Reading a Mixed Surface: Nanobody Variants Against an Alpha/Beta Hydrolase

The target is an alpha/beta hydrolase from Actinomycetes, and the chain used here may be only one domain of it. The binder is a nanobody. The site poses a chemical problem because it is several surfaces at once. Target strands offer greasy side chains such as Met8, Ala79 and Phe81, next to the ring of Tyr6. Acids (Asp4, Glu18, Glu25, Glu76, Glu105) are scattered around them. The loops at 20–26 and 104–109 expose backbone that can hydrogen-bond. A binder has to match each patch with a suitable side chain.

Every structure here is modelled, and every stated effect on binding comes from a computed interface score, not from an experiment. Whether any of these designs binds in reality is unknown. Residues are numbered sequentially along each chain, not by an antibody scheme.

Target sequence: MSWDVYIMRVPQDVEEVEDIPGGWEPPSLGMVGEVREVLVEQLPGIVFDNDGRGEYDGPGFRIGIPLPGNDSEEVEMVALFVHGGGDAAGAALAVTEALGARAIETGNGGWLTAETAAEAFNAWQTYRDRVVRGDEVTDTTEST
Starting design, the first reference: EVQLVESGGGLVQAGGSLRLSCVASGITKRGILMAWYRQPPGNERDWVATIVGTVTLYADSVKGRFTVSRDNAKNTLYLQMNSLEPEDTATYYCWDFTNRIWGQGTLVTVSS

A model of the two together, with the target as the first chain:
Amino acid sequence: MSWDVYIMRVPQDVEEVEDIPGGWEPPSLGMVGEVREVLVEQLPGIVFDNDGRGEYDGPGFRIGIPLPGNDSEEVEMVALFVHGGGDAAGAALAVTEALGARAIETGNGGWLTAETAAEAFNAWQTYRDRVVRGDEVTDTTEST
Amino acid sequence: EVQLVESGGGLVQAGGSLRLSCVASGITKRGILMAWYRQPPGNERDWVATIVGTVTLYADSVKGRFTVSRDNAKNTLYLQMNSLEPEDTATYYCWDFTNRIWGQGTLVTVSS
Repeated sequence: MSWDVYIMRVPQDVEEVEDIPGGWEPPSLGMVGEVREVLVEQLPGIVFDNDGRGEYDGPGFRIGIPLPGNDSEEVEMVALFVHGGGDAAGAALAVTEALGARAIETGNGGWLTAETAAEAFNAWQTYRDRVVRGDEVTDTTEST
Repeated sequence: EVQLVESGGGLVQAGGSLRLSCVASGITKRGILMAWYRQPPGNERDWVATIVGTVTLYADSVKGRFTVSRDNAKNTLYLQMNSLEPEDTATYYCWDFTNRIWGQGTLVTVSS
């Protein structure tokens, strides 16, 4: 189960995610090669496979990043599939800011901002841990 | 109370096509971020496609064969599945990230 972060150039004057107009089209974030350079700078030690997918191992977390393999393709949206804990929210925010963009995070369904990122990720971690802990407690304790 | 209901699943021969629908009911804010997932028999639920506005992102296994779209007037999310393969056999679920709800799923069986 991952915490997903969707990065796009949404105008700053859009206050709520729900206020994005129904016909809105995100502008390009740049070519794949340019996006990859940002990822390398922000996530030191990231590796890319032959299909262009990025994998980053951070302190206590992992991020999967699907990207096309062709450096000349345009990219309108970058998705981060985050697993684990640690300061994953800080890493996601750094990538978002370096791309000159905004992000929607799937924990609360809202904007990923410097003010909210840690709380949004903590809320997602708490939900994940409650599900795992409840399953472990119920199955292990009661069956014996 | 918001509900998502998937439909359009069934038995189809390899190479065939199906169109899945996911209808939102109970009057909601328009879900700007929605996705399709699938659960093959005996396996975990896997991501298939995401749509934000009109921008789409696809899992590598379905690129070029599947198209996600939506009709905002009908509060309906679609998944057009072409060139179906037996590996596409799964229960397909829609997910609304804004309202944090899953549908009940619709079974797709692709026969050889």

In the starting design, CDR1 lies near Glu18, Ile20 and Tyr6 of the target, CDR2 runs from Tyr6 across Met8 and Met77 to Glu25, and CDR3 meets the 104–109 loop. Each variant below is compared with the current reference.

1. What does a shorter, uncharged side chain do at the tip of CDR3? The mutation is Arg100→Gln. Arg100 hydrogen-bonds to the target backbone at Gly107 and Asn108 and rests against Asn108.
Result: The variant ranks higher and becomes the reference. Gln100 only grazes Asn108 and Gly109, so the contacts do not explain the gain. If anything, the interface looks thinner here.

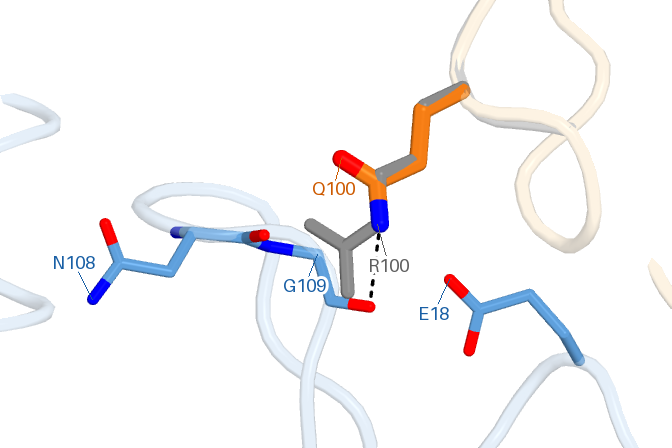
Close-up of Arg100→Gln near target residues Glu18, Asn108 and Gly109, with the old side chain gray, the new one orange and the target blue. The close-ups each come from a single predicted structure, whose polar contacts are dashed; the discussion ignores those that don't recur across predictions.

2. Can the middle of CDR2 take two much larger residues? The mutations are Val52→Arg and Gly53→Trp. Val52 sits against Met8 and Met77 of the target, while Gly53 just brushes Trp24 and Glu25.
Result: The pair is predicted to impair binding severely, and the reference stays. The model finds no placement it can trust, so there are no new contacts to read. A likely reason is that a charged arginine suits the methionines poorly, though the bulk of Trp53 could matter as much.

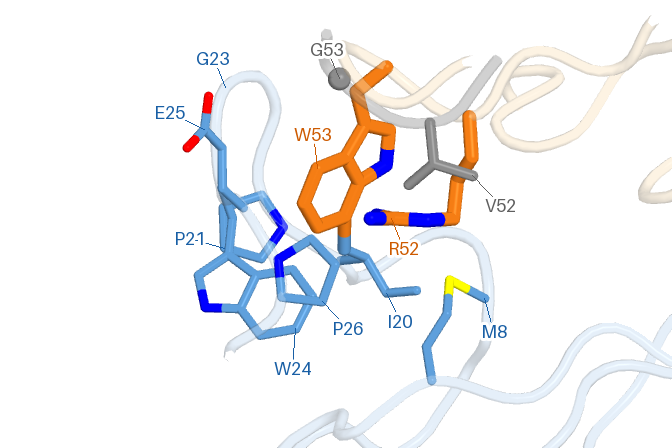
Close-up of Val52→Arg and Gly53→Trp near target residues Met8, Trp24, Glu25 and Pro26.

3. How do a proline in CDR1 and a charge at the end of CDR2 fare together? The mutations are Ile32→Pro and Leu57→Arg. Ile32 packs against the target's Ile20, and Leu57 against Met77 and Ala79.
Result: The modelled interaction gets far weaker, with no dependable pose, and the reference is unchanged. Placing a charge where leucine met apolar side chains probably costs something, but the proline was changed too and the blame cannot be divided.

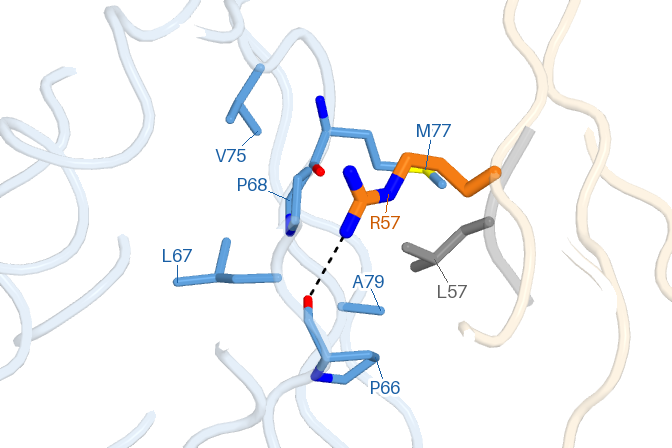
Close-up of Leu57→Arg near target residues Pro66, Met77 and Ala79.

4. What if one side chain grows in CDR2 while another loses its ring in CDR3? The mutations are Thr50→Tyr and Phe97→Ile. Thr50 hydrogen-bonds to Tyr6 of the target and packs on it; Phe97 lies against Ile104, Glu105 and Thr106.
Result: This variant ranks far lower, again without a settled pose, and the reference stands. Tyrosine may be too bulky for the place threonine fills, but that is only an inference, and Phe97→Ile may contribute.

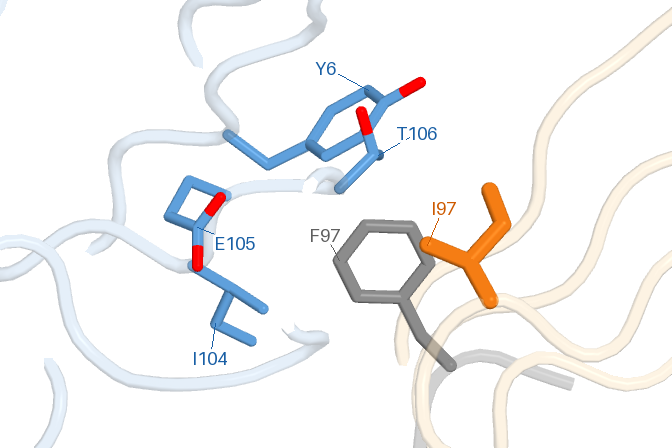
Close-up of Phe97→Ile near target residues Tyr6, Ile104, Glu105 and Thr106.

5. Do beta-branched residues serve as well at two apolar positions? The mutations are Leu33→Ile and Phe97→Val. Leu33 packs on the target's Tyr6, and Phe97 on Ile104, Glu105 and Thr106.
Result: The predicted binding is about level, so the reference is kept. Ile33 touches Tyr6 and Ile104, while Val97 keeps only Thr106. Elsewhere, Gln100 gains a hydrogen bond to the backbone of Thr106 and Thr54 loses one to Glu25. Such gains and losses may roughly cancel.

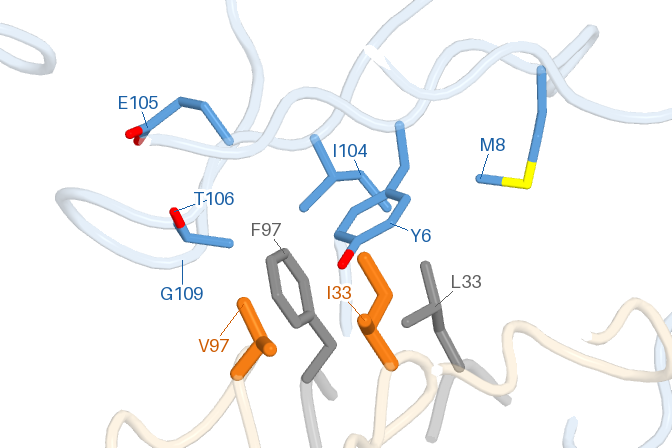
Close-up of Leu33→Ile and Phe97→Val near target residues Tyr6, Ile104, Glu105 and Thr106.

6. What do two polar, longer side chains do beside the target's 20–26 loop? The mutations are Gly53→Asn and Thr54→Arg. Gly53 has only slight contact with Trp24 and Glu25; Thr54 hydrogen-bonds to Glu25 through both its backbone and its side chain.
Result: The pair is predicted to strengthen binding and becomes the reference. The Asn53 side chain hydrogen-bonds to the backbone of Pro21 and Trp24, and Arg54 forms a salt bridge with Glu25. Opposite charges plausibly help, but the whole pose shifts, so neither mutation can claim the gain.

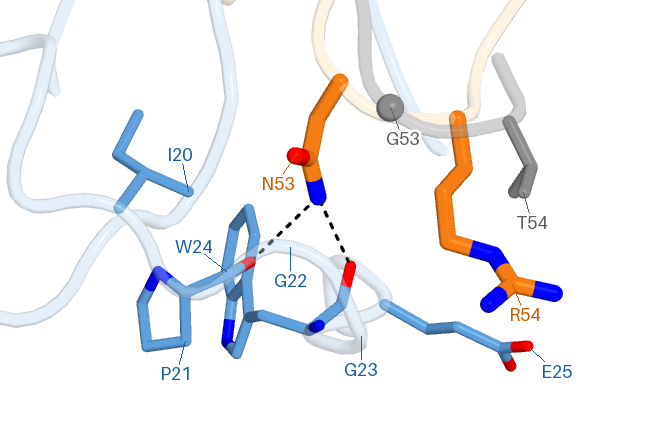
Close-up of Gly53→Asn and Thr54→Arg near target residues Ile20, Pro21, Gly23, Trp24 and Glu25.

7. Is there room for a larger ring in CDR1 and a charge at position 53? The mutations are Leu33→Phe and Asn53→Arg. Leu33 packs on the target's Tyr6, Ile104 and Thr106; Asn53 holds the backbone of Pro21 and Trp24 and touches Ile20.
Result: The variant is expected to hurt binding badly, and the reference remains. Phe33 keeps Tyr6 and Ile104, but Arg53 merely packs on Pro21 and Gly22. Losing asparagine's backbone hydrogen bonds is a plausible cause, with Phe33 not excluded.

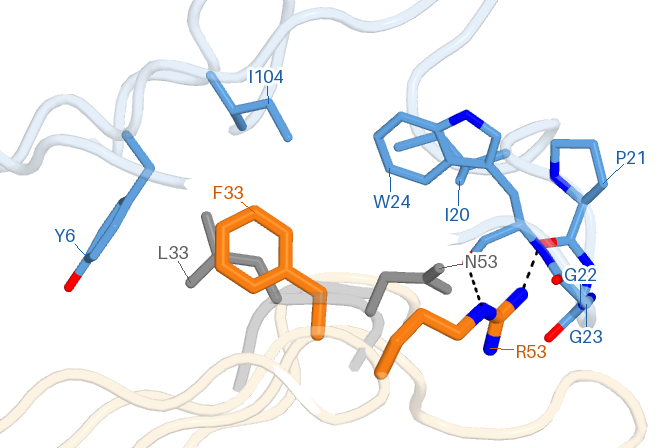
Close-up of Leu33→Phe and Asn53→Arg near target residues Tyr6, Pro21, Gly22, Trp24 and Ile104.

8. Does one extra carbon matter in the centre of CDR2? The single mutation is Val52→Ile. Val52 packs on Tyr6, Met8 and Met77 of the target.
Result: It ranks far lower, and the reference holds. Ile52 keeps both methionines but loses Tyr6. Nearby, Ile32 lets go of Val17 and Glu18, and Asn53 drops its bond to the Pro21 backbone. These losses point the right way, yet they hardly account for so large a fall.

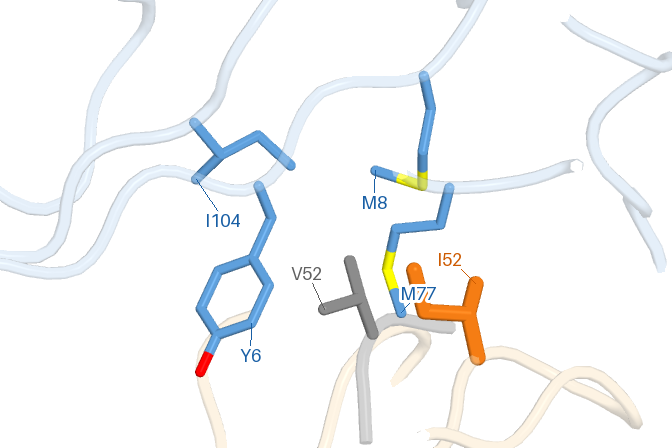
Close-up of Val52→Ile near target residues Tyr6, Met8, Met77 and Ile104.

9. Can CDR3 manage with two small polar residues? The mutations are Phe97→Ser and Gln100→Ser. Phe97 packs on the target's Thr106, and Gln100 on Asn108.
Result: The modelled interaction is essentially unchanged, and the reference is retained. Ser97 only skims Val17 and Gly109, while Ser100 still rests on Asn108. The pose shifts: Tyr37 gains hydrogen bonds to Asp4 and Tyr6, while Lys29 loses Glu18. This may be another case of compensation.

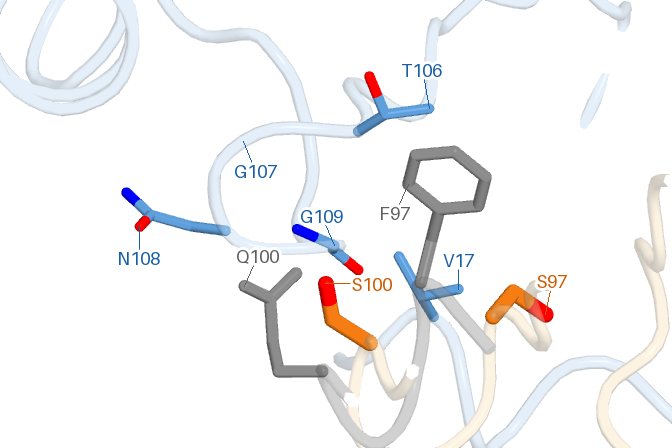
Close-up of Phe97→Ser and Gln100→Ser near target residues Val17, Thr106, Asn108 and Gly109.

10. What does an aromatic ring do at position 52, alongside a polar residue in CDR1? The mutations are Gly31→Gln and Val52→Phe. Gly31 has no steady contact with the target; Val52 packs on Tyr6, Met8 and Met77.
Result: The variant ranks higher and is the new reference. Phe52 reaches Met8, Ile20, Trp24 and Pro26, and Gln31 still makes no steady contact. A broad apolar ring seems to suit this greasy, partly aromatic patch, although the pair was tested only together.

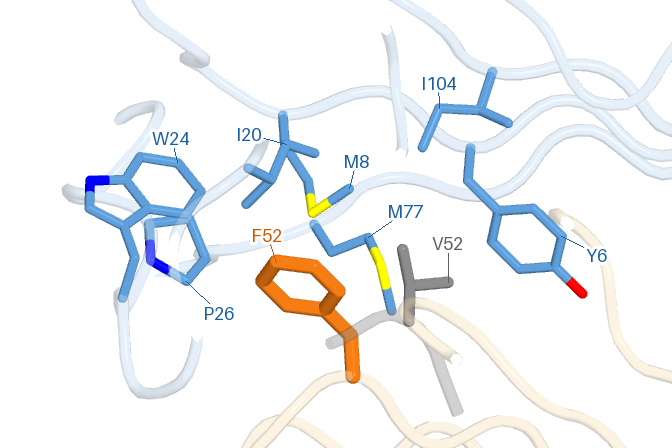
Close-up of Val52→Phe near target residues Met8, Ile20, Trp24, Pro26 and Met77.

11. What follows from trimming CDR1 slightly and making position 97 polar? The mutations are Ile32→Val and Phe97→Asn. Ile32 packs on Val17, Glu18 and Ile20 of the target; Phe97 packs on Tyr6 and Thr106.
Result: Binding is predicted to improve, and both mutations are carried into the reference. Val32 keeps all three of its partners. The Asn97 side chain hydrogen-bonds to the backbone of Glu105 and still packs on Thr106. A polar residue facing exposed backbone is a reasonable explanation, but not an isolated one.

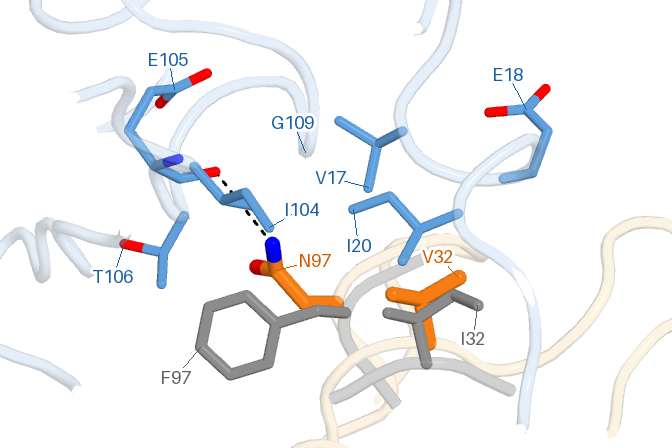
Close-up of Ile32→Val and Phe97→Asn near target residues Val17, Glu18, Ile20, Glu105 and Thr106.

12. Would a still larger ring at 52, with lysine at 30, do more? The mutations are Arg30→Lys and Phe52→Trp. Arg30 hydrogen-bonds to the target backbone at Glu18 and Ile20 and packs on Pro21; Phe52 packs on Met8, Ile20, Trp24, Pro26 and Met77.
Result: The pair ranks lower, and the reference stays. Lys30 keeps only the backbone bond at Ile20. Trp52 turns to Tyr6, Val10 and Ile104 and leaves Trp24 and Pro26. The larger ring may fit less well, but Lys30 could share the cost.

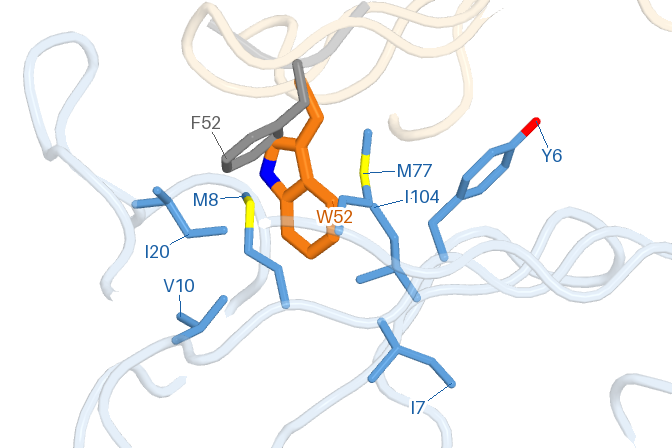
Close-up of Phe52→Trp near target residues Tyr6, Met8, Val10, Ile20, Met77 and Ile104.

13. Do more hydroxyl groups help CDR2 and CDR3? The mutations are Val55→Thr and Asn97→Tyr. Val55 packs on the target's Pro26, Glu76 and Met77; Asn97 bonds to the backbone of Glu105 and packs on Thr106.
Result: The variant is predicted to weaken binding greatly, so the reference is not replaced. Thr55 hydrogen-bonds to Glu25 and Glu76, and Tyr97 to Asp4 and Tyr6. With these added bonds, the contacts do not explain the drop; they show only that more hydrogen bonds need not mean a better prediction.

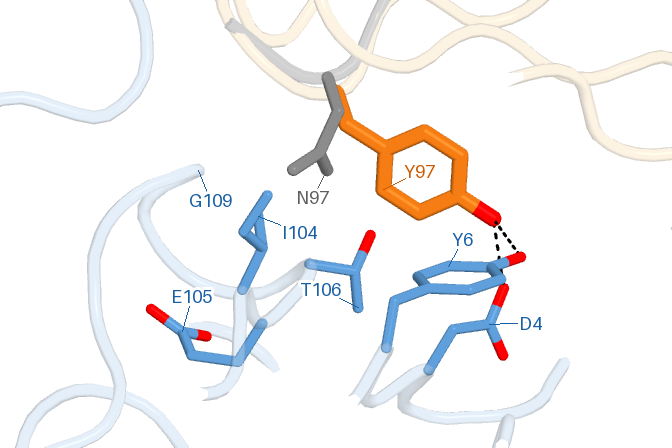
Close-up of Asn97→Tyr near target residues Asp4, Tyr6, Glu105 and Thr106.

14. Can a more polar ring stand in at 52 while 55 grows by one carbon? The mutations are Phe52→His and Val55→Ile. Phe52 packs on Met8, Ile20, Trp24, Pro26 and Met77 of the target; Val55 packs on Pro26, Glu76 and Met77.
Result: The modelled interaction gets weaker, and the reference stays. His52 keeps only Met8, whereas Ile55 keeps all its partners. The smaller, more polar ring probably suits this apolar patch less, though Ile55 is not cleared.

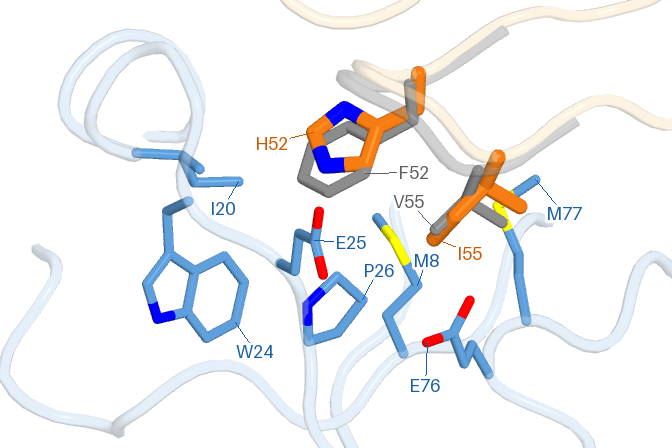
Close-up of Phe52→His and Val55→Ile near target residues Met8, Ile20, Trp24, Pro26 and Met77.

15. Is the hydroxyl of Thr50 worth keeping? The single mutation is Thr50→Leu. Thr50 hydrogen-bonds to the target's Tyr6 and packs on it.
Result: The variant ranks lower, and the reference is unchanged. Leu50 packs on Tyr6 and Met77 but cannot make the side-chain hydrogen bond, and Leu57 loses its touch on Tyr6. The missing bond is a likely reason.

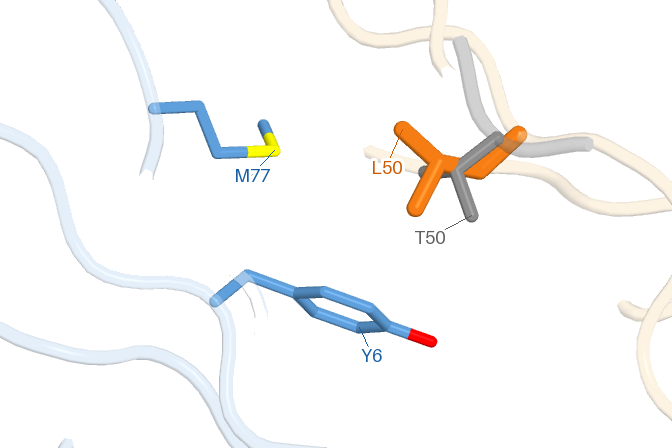
Close-up of Thr50→Leu near target residues Tyr6 and Met77.

16. Does the branching of the side chain matter at position 57? The single mutation is Leu57→Ile. Leu57 packs on Tyr6 and Met77 of the target.
Result: No real difference is predicted, and the reference is kept. Ile57 touches the same two residues, as might be expected from side chains of equal size and similar greasiness.

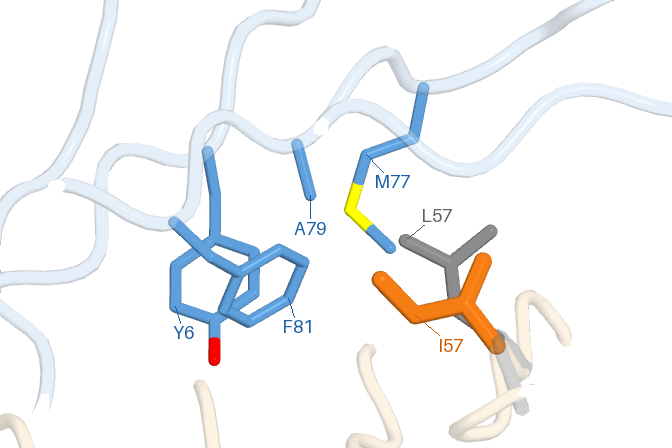
Close-up of Leu57→Ile near target residues Tyr6, Met77, Ala79 and Phe81.

The best design overall is the reference set by variant 11. It ranks far higher than the starting design, and its modelled interface is confident. It carries Gly31→Gln, Ile32→Val, Val52→Phe, Gly53→Asn, Thr54→Arg, Phe97→Asn and Arg100→Gln.
Final design: EVQLVESGGGLVQAGGSLRLSCVASGITKRQVLMAWYRQPPGNERDWVATIFNRVTLYADSVKGRFTVSRDNAKNTLYLQMNSLEPEDTATYYCWDNTNQIWGQGTLVTVSS

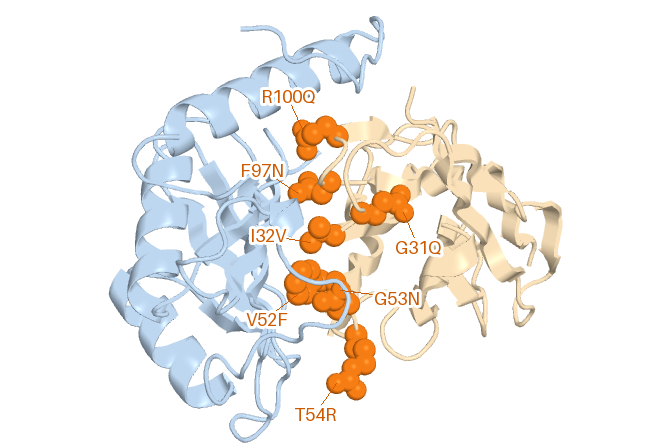
The whole final complex, with the target pale blue, the binder pale orange and the side chains that differ from the start shown as orange spheres.

What does this target want from a binder? The predictions favor a CDR2 that carries much of the interface. Position 52 favors phenylalanine over the other residues tried: isoleucine alone did far worse, and arginine, tryptophan and histidine all sat in losing pairs. Asparagine at 53 and arginine at 54 came in together, and they answer the loop's backbone and the charge of Glu25. Threonine at 50 is worth keeping for Tyr6. Position 57 accepts leucine or isoleucine, while 55 has no tested improvement on valine.

In CDR1, a modest apolar residue at 32 suits Val17 and Ile20, leucine at 33 meets Tyr6, and arginine at 30 holds loop backbone. In CDR3, asparagine at 97 can reach the backbone of Glu105, and glutamine at 100 is favored over arginine for reasons the contacts leave open.

The predictions advise against charge facing the methionines, against bulk added without regard to fit, and against counting hydrogen bonds as a guide to rank. Where mutations were tested only in pairs, these lessons remain provisional.